# Substitutions in an antibody Fv against a SpoVG family protein

The target was a SpoVG family protein from Ruminococcus.

Target sequence: MAQNTNYKGTKNNNQKKKLPYIKVRIDKLVDIDNCNTKAFASVTVGGAVAIHGIRVMNSRKGLFVAMPASNYVDENGETKFSEIAHPISKESRDMLNSKVMEVYHQALDEQQSEKETEDMSEDESESFTQSM

Starting Fv, numbered sequentially along each chain: VH: EVQLVQSGAEVKKPGSSVKVSCKASGGSISDHAVSWVRQAPGQGLEWMGVILSIKGIINYAQKFQGRVTITADESTSTAYMELSSLRSEDTAVYYCARELDEYDPGTAIEYWGQGTLVTVSS VL: NFMLTQPHSVSESPGKTVTISCTRSSGGIYLFEVQWYQQRPGSAPTTVIYDNNNRPSGVPDRFSGSIDSSSNSASLTISGLKTEDEADYYCQSVQIVRKSLVFGGGTKLTVL

The predicted pose of the binder on its target:
Amino acid sequence: MAQNTNYKGTKNNNQKKKLPYIKVRIDKLVDIDNCNTKAFASVTVGGAVAIHGIRVMNSRKGLFVAMPASNYVDENGETKFSEIAHPISKESRDMLNSKVMEVYHQALDEQQSEKETEDMSEDESESFTQSM
Amino acid sequence: EVQLVQSGAEVKKPGSSVKVSCKASGGSISDHAVSWVRQAPGQGLEWMGVILSIKGIINYAQKFQGRVTITADESTSTAYMELSSLRSEDTAVYYCARELDEYDPGTAIEYWGQGTLVTVSS
Amino acid sequence: NFMLTQPHSVSESPGKTVTISCTRSSGGIYLFEVQWYQQRPGSAPTTVIYDNNNRPSGVPDRFSGSIDSSSNSASLTISGLKTEDEADYYCQSVQIVRKSLVFGGGTKLTVL
Repeated sequence: MAQNTNYKGTKNNNQKKKLPYIKVRIDKLVDIDNCNTKAFASVTVGGAVAIHGIRVMNSRKGLFVAMPASNYVDENGETKFSEIAHPISKESRDMLNSKVMEVYHQALDEQQSEKETEDMSEDESESFTQSM
Repeated sequence: EVQLVQSGAEVKKPGSSVKVSCKASGGSISDHAVSWVRQAPGQGLEWMGVILSIKGIINYAQKFQGRVTITADESTSTAYMELSSLRSEDTAVYYCARELDEYDPGTAIEYWGQGTLVTVSS
Repeated sequence: NFMLTQPHSVSESPGKTVTISCTRSSGGIYLFEVQWYQQRPGSAPTTVIYDNNNRPSGVPDRFSGSIDSSSNSASLTISGLKTEDEADYYCQSVQIVRKSLVFGGGTKLTVL
């Protein structure tokens, strides 16, 4: 494959489906040892639809993004899971997963920074005031 | 269209408190985040805190933690910001700002109040 | 924690195009939405760009926003400059944990 034309052309070519903009927020960071759920997240798609119940999960292969799902019992009595909202293409799934994961890591960094600031304030004077 | 109408200008002595009101008309104040932003004379915009009352979310900038209280009254569609232990450097125009997304703080500001000048002088 | 850095001032002639930059000091600019506010002297700010490149109703299409991941910056571009565009312009992003709005230092646009 020619690296110059196909790579850039594919990414910037009108042959790709245009993806809606998504907004990501972290609703909760889970700070529990031995819990596979690490965070709850929400996304807003195209400024119009919010999807809640997205989770950042730990697995043997590392962290991944789990879309909200419901369960039901099939005719064999077995519990099945069905995603109630999900990306419908590899490109959209990769975009959503990447953004959720990067926002999750930024939230962890911010949480750690806040804990370090709080510890400094408790160790120093009562009159200490941190701006910003 | 939503309009945010703030209470009038105030002159305060150092050490006192001020409570600025922000009434929304043409829309709700409880299901959108309301931020408070101030601007000292000749200076830029400074975020003070946010309330999203329907979710019970209230966050303050660390600089104002312990001095600022942000509340909302859903029945009157009015948000309030109270700043205590006033100093001369608290002289500023105080803005309320309703954020864009329902049920989500930390989003774009959609509507700005007209601003309330608070002057702190001895 | 991060800062948004803007030039202190920019100037350009009527009818021309100006670009105001907003550089994020840490974390990826593309991860969180960038807003732009216009403040004319003596007035409250108004929103001219939200979510990187969207215009509120009533904002002319000569205002546009963009993101450049390589420079970790956002830009506000105003084409066909008019004297009424003379104002202070602020970019804004968010800290995720406190949902804090972080403003750039502001840019004074002079239309000569």

All structures and binding effects described here were computed, and none was measured.

## Light-chain loops along the target helix

Light F32L replaced a CDR-L1 phenylalanine that lay against target V103 and Q106. Following this substitution, the complex showed greatly improved predicted binding, and the variant became the running best. Light L32 only grazed target V24, but the pose shifted, bringing light V97 against target L29 and heavy D104 near the like-charged target D27. The smaller side chain may have let the surrounding loops seat better.

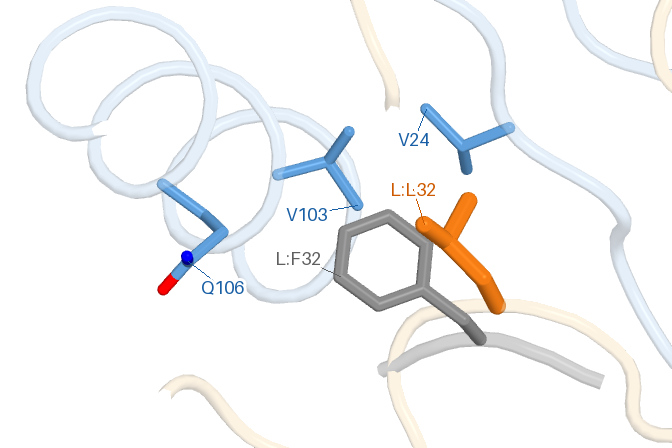
Light F32L with target V24, V103 and Q106, showing the old side chain in gray, the new one in orange and target residues in blue. Here and below, any dashes link polar atoms that lie close in one sampled model; the text counts only contacts that most of the models share.

Light R98H changed a CDR-L3 arginine that packed and formed a salt bridge with target E114. In this variant, the modelled association was about as strong as in the running best, which was retained. Histidine still touched target E114 and hydrogen-bonded to it, perhaps compensating for the salt bridge, while a shifted pose separated light V97 from target L29.

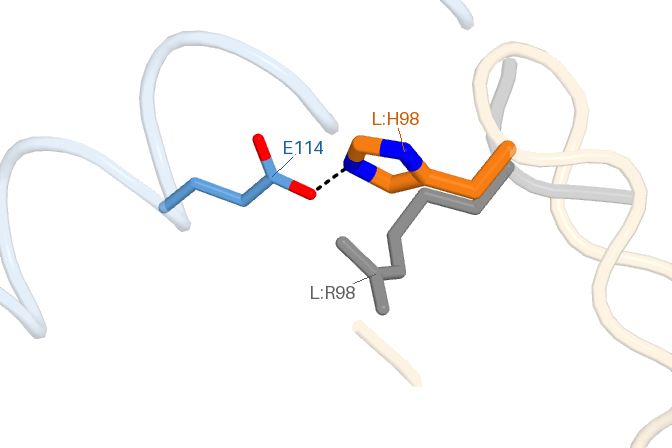
Light R98H beside target E114.

## CDR-H3 and the light chain at the strands and helix

Heavy D104Y + light I96F + light V97W introduced aromatic residues. Heavy D104 had paired with target R25, light I96 had nestled among target I26, V103, Q106, A107 and E110, and light V97 had touched L29 and A107. Against the running best, the variant was predicted to bind more weakly. In a shifted pose, the tyrosine reached target S42, T44 and H52 but lacked the salt bridge, and the phenylalanine missed I26. Either loss could have contributed.

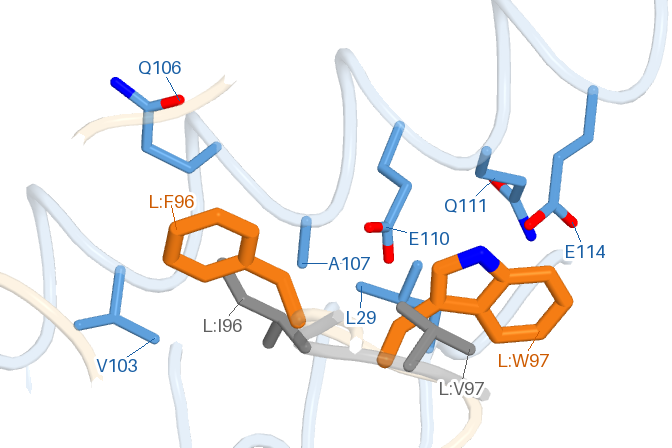
Light I96F + V97W with target L29, V103, Q106, A107, E110 and Q111.

Light D51S removed a CDR-L2 carboxylate that formed a salt bridge with target K23. The variant was expected to lose a great deal of affinity. Serine made no lasting contact, and although light E33 paired with target K23 as the pose moved, this apparently could not replace the original bridge.

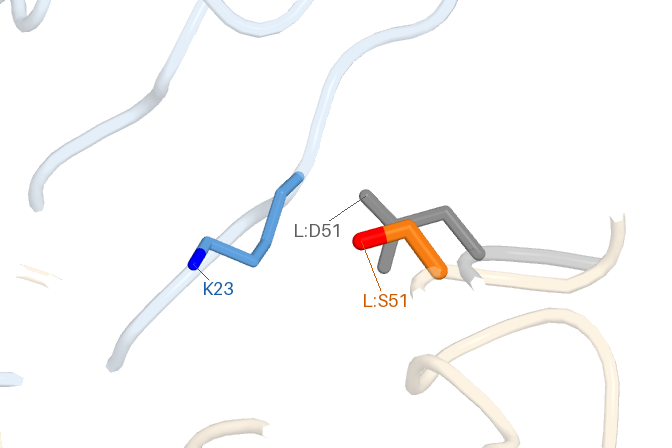
Light D51S beside target K23.

Heavy D101Y + light L31R + light I96F altered another salt-bridge partner of target K23, a leucine resting on target E102, V103 and Q106, and the isoleucine between target I26 and the helix. When binding was computed, the variant bound far less strongly than the running best. No reliable pose emerged, so contacts could not explain the result or single out a substitution.

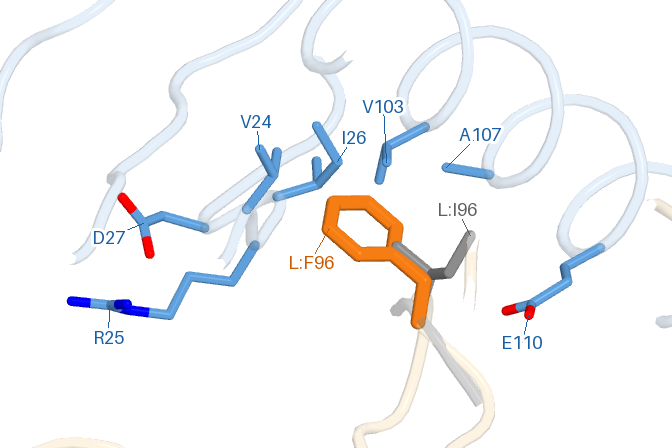
Light I96F, overlaid on the earlier design's pose, with target I26, V103, A107 and E110.

## The light chain around target Q106 and Y21

Light G28K added a side chain to a CDR-L1 glycine that only brushed target Q106. Following this substitution, the complex showed improved predicted binding, and the variant became the running best. The pose shifted, and the backbone of light K28 hydrogen-bonded to target Q106. The benefit may therefore have come from loop positioning more than from charge.

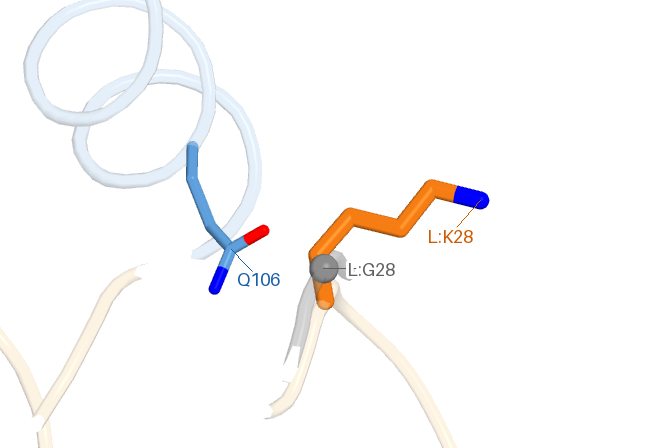
Light G28K beside target Q106.

Light Y30W + I96W + K99F replaced the helix-facing isoleucine, a tyrosine hydrogen-bonded to target E102, and a lysine hydrogen-bonded to the backbone of target I26. In this variant, the modelled association was much weaker than in the running best. Light W96 reached target I26, L29 and Q111, but light W30 and F99 lacked their predecessors' hydrogen bonds. Light V97 left target L29 and A107, and light R98 no longer lay against E114, suggesting that the combined bulk displaced CDR-L3.

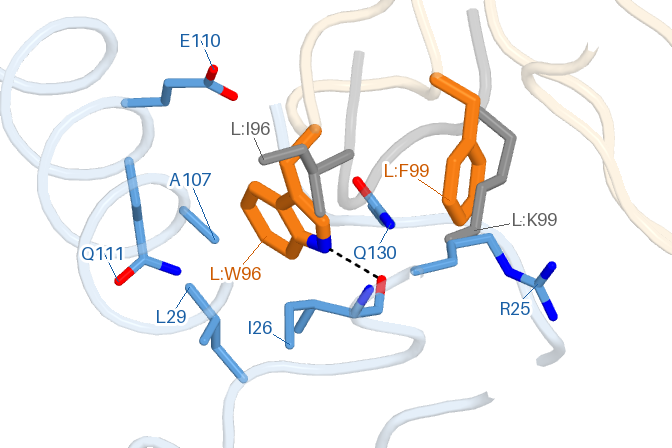
Light I96W + K99F with target R25, I26, L29, A107, Q111 and Q130.

Light K28Q + E33W + N52W changed the lysine at target Q106 and two residues hydrogen-bonded to target Y21. Compared with the running best, the variant was predicted to bind more weakly. Glutamine kept the backbone bond, and both tryptophans lay against target K23, but neither hydrogen-bonded to Y21. Although light D51 took up such a bond, this patch seemed to prefer the smaller polar residues.

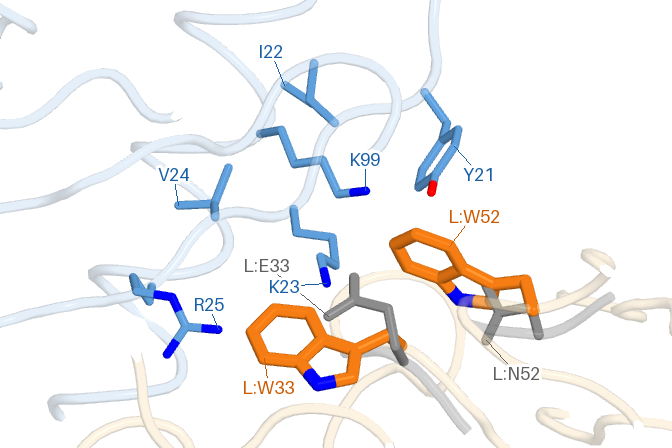
Light E33W + N52W with target Y21, K23 and R25.

Light L31D put a carboxylate where leucine had rested on target E102, V103 and Q106. The variant was expected to suffer a large loss of affinity. Aspartate still touched V103 and Q106 but sat near the negative E102, which lost its hydrogen bond to light Y30. Charge repulsion and reduced nonpolar contact were the likely causes.

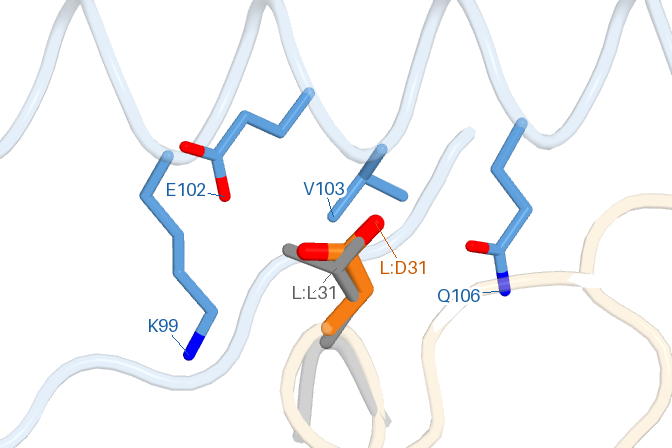
Light L31D with target K99, E102, V103 and Q106.

Light I96V shortened the side chain lying among target I26, V103, Q106, A107 and E110. In the binding prediction, the variant held the target less strongly than the running best. Valine kept the same neighbours and the backbone bond to E110, so no lost contact explained the decline. It may simply have filled the space less completely.

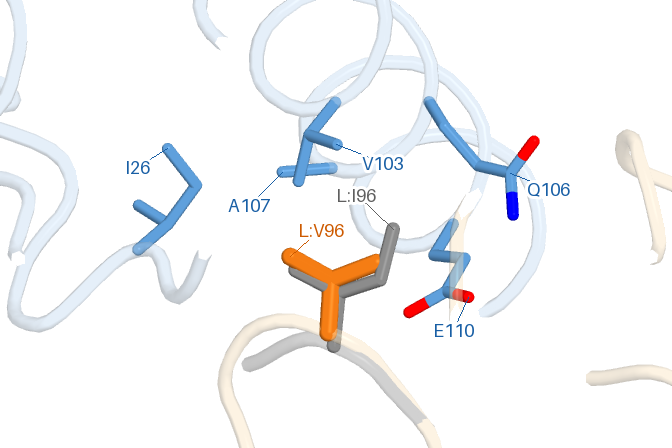
Light I96V with target I26, V103, Q106, A107 and E110.

## Heavy-chain loops and the surface around target R25

Heavy D31N neutralized a CDR-H1 aspartate that had no persistent target contact. Following this substitution, the complex showed essentially unchanged predicted binding, and the running best was kept. The pose moved, but asparagine also found no partner, consistent with a position outside the interface.

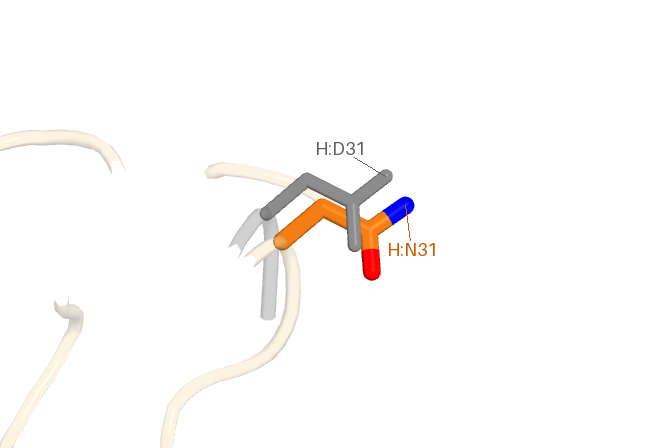
Heavy D31N, with no target residue near enough to be drawn.

Heavy D31N + D104E + G106L combined that substitution with changes in CDR-H3, where D104 paired with target R25 close to target D27, and G106 had no stable contact. In this variant, the modelled association was stronger than in the running best, and all three substitutions were carried forward. Heavy E104 kept the salt bridge, touched target A50 and hydrogen-bonded to H52, no longer crowding D27. Heavy L106 and P105 lay against target R25, and light K99 engaged target D27. Glutamate's reach and leucine's nonpolar surface plausibly helped, although neither was tested alone.

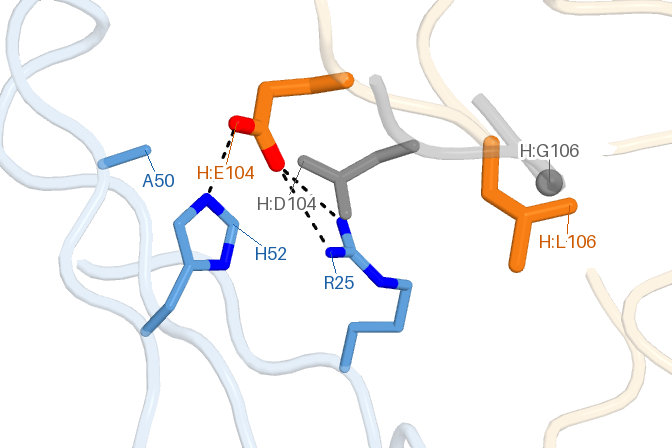
Heavy D104E + G106L with target R25, A50 and H52.

Heavy E104R + light G27Y + light K99R reversed the charge facing target R25, enlarged a glycine that skimmed target Q106, and exchanged the lysine at target D27. Set against the running best, the variant was predicted to bind far more weakly. Heavy R104 hydrogen-bonded to target S42 and T44 but placed a positive charge beside R25. Light R99 stayed at target D27, and light Y27 lay on the helix, where light K28 and L31 lost their contacts with Q106. Both repulsion and a disturbed CDR-L1 may have mattered.

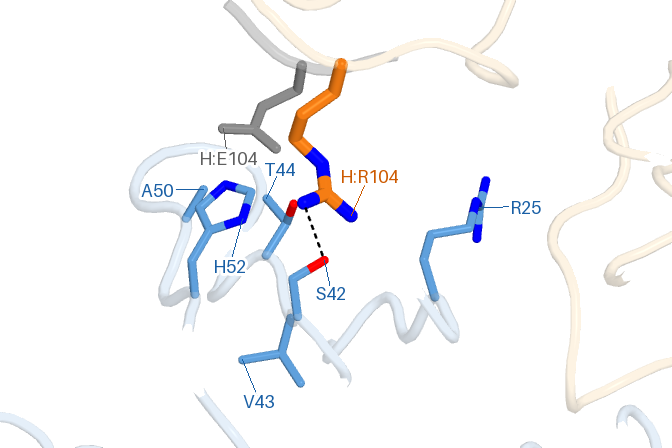
Heavy E104R with target R25, S42, T44, A50 and H52.

Heavy E104M + light K28N + light D51P replaced acidic partners of target R25 and K23, along with the lysine at target Q106. The variant was expected to lose much of its affinity. Asparagine preserved the backbone bond, methionine lay along target R25 and S42 to T44, and proline scarcely reached Y21 and K23. The two lost salt bridges were the probable cause, in keeping with light D51S.

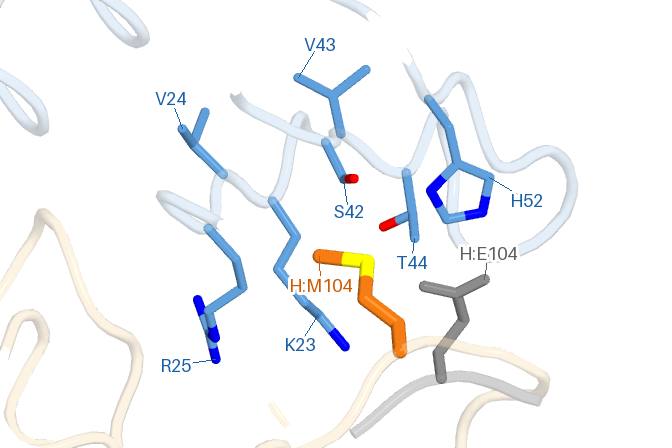
Heavy E104M with target R25, S42, V43, T44 and H52.

## CDR-L1 and CDR-L3

Light G27R replaced the glycine that lightly touched target Q106. When binding was modelled, the variant bound less strongly than the running best. Arginine found no steady partner, and the hydrogen bonds from light K28 to target Q106 and from light Y30 to target E102 disappeared. Glycine may have allowed the loop shape that supported them.

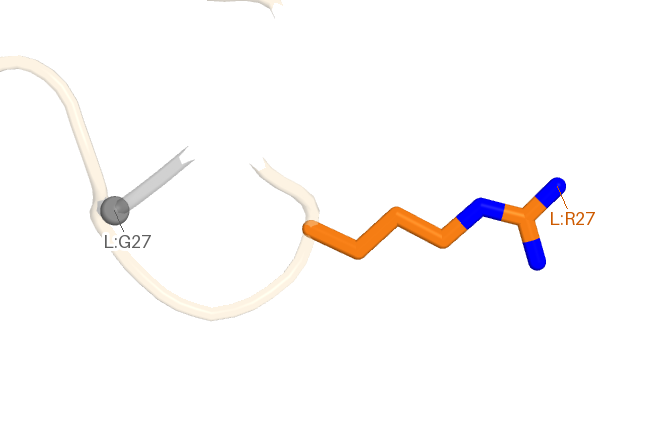
Light G27R, with the earlier binder overlaid on the new pose and no target residue near enough to be drawn.

Light E33R reversed the charge of a glutamate that hydrogen-bonded to target Y21, lay against Y21 and K23, and formed a salt bridge with target K99. Following this substitution, the complex showed severely impaired predicted binding. The pose was too uncertain to assign contacts, but repulsion from the two target lysines was a reasonable inference.

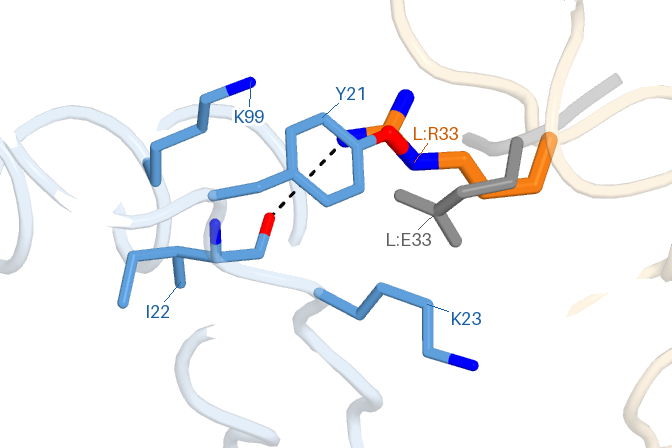
Light E33R with target Y21, I22, K23 and K99.

Light V97K placed a charge where valine touched target A107 and E110 and made a backbone hydrogen bond to E110. In this variant, the computed association was weaker than in the running best. Lysine made only glancing contacts and lacked that bond, while the shifted pose broke the salt bridge between light E33 and target K99. A long, charged side chain probably suited this partly nonpolar site poorly.

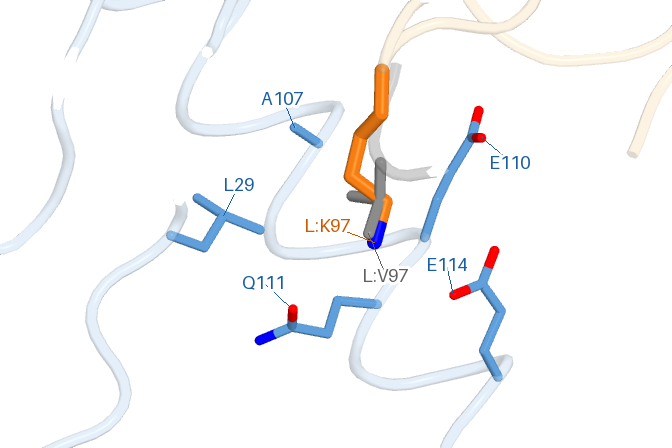
Light V97K with target L29, A107, E110, Q111 and E114.

## The interface as a whole

The best design overall carried light G28K + F32L and heavy D31N + D104E + G106L. It was predicted to bind far better than the starting Fv, with a confidently modelled interface.

Final sequence: VH: EVQLVQSGAEVKKPGSSVKVSCKASGGSISNHAVSWVRQAPGQGLEWMGVILSIKGIINYAQKFQGRVTITADESTSTAYMELSSLRSEDTAVYYCARELDEYEPLTAIEYWGQGTLVTVSS VL: NFMLTQPHSVSESPGKTVTISCTRSSGKIYLLEVQWYQQRPGSAPTTVIYDNNNRPSGVPDRFSGSIDSSSNSASLTISGLKTEDEADYYCQSVQIVRKSLVFGGGTKLTVL

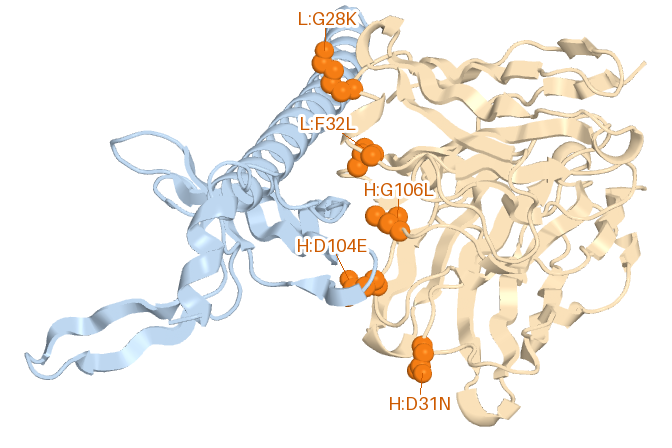
The whole final complex, with the target in pale blue, the binder in pale orange and side chains that differ from the start as orange spheres.

The predictions favored acidic residues opposite the target's basic ones: heavy D101 and light D51 at target K23, heavy E104 at target R25, and light E33 at target K99. Along the target helix they favored aliphatic side chains at light L31, I96 and V97, with leucine preferred to phenylalanine at light position 32. Around this core, heavy P105 and L106 covered target R25, while light K28, Y30, N52 and K99 hydrogen-bonded to target Q106, E102, Y21 and D27, respectively. Arginine and histidine served about equally at light position 98, opposite target E114.

The predictions disfavored removing the charge of light D51, reversing that of light E33, introducing aspartate at light 31 or basic residues at light 27 or 97, and shortening light I96. Variants with an aromatic residue at light 96 or without an acid at heavy 104 also ranked lower, although those substitutions were only examined alongside others.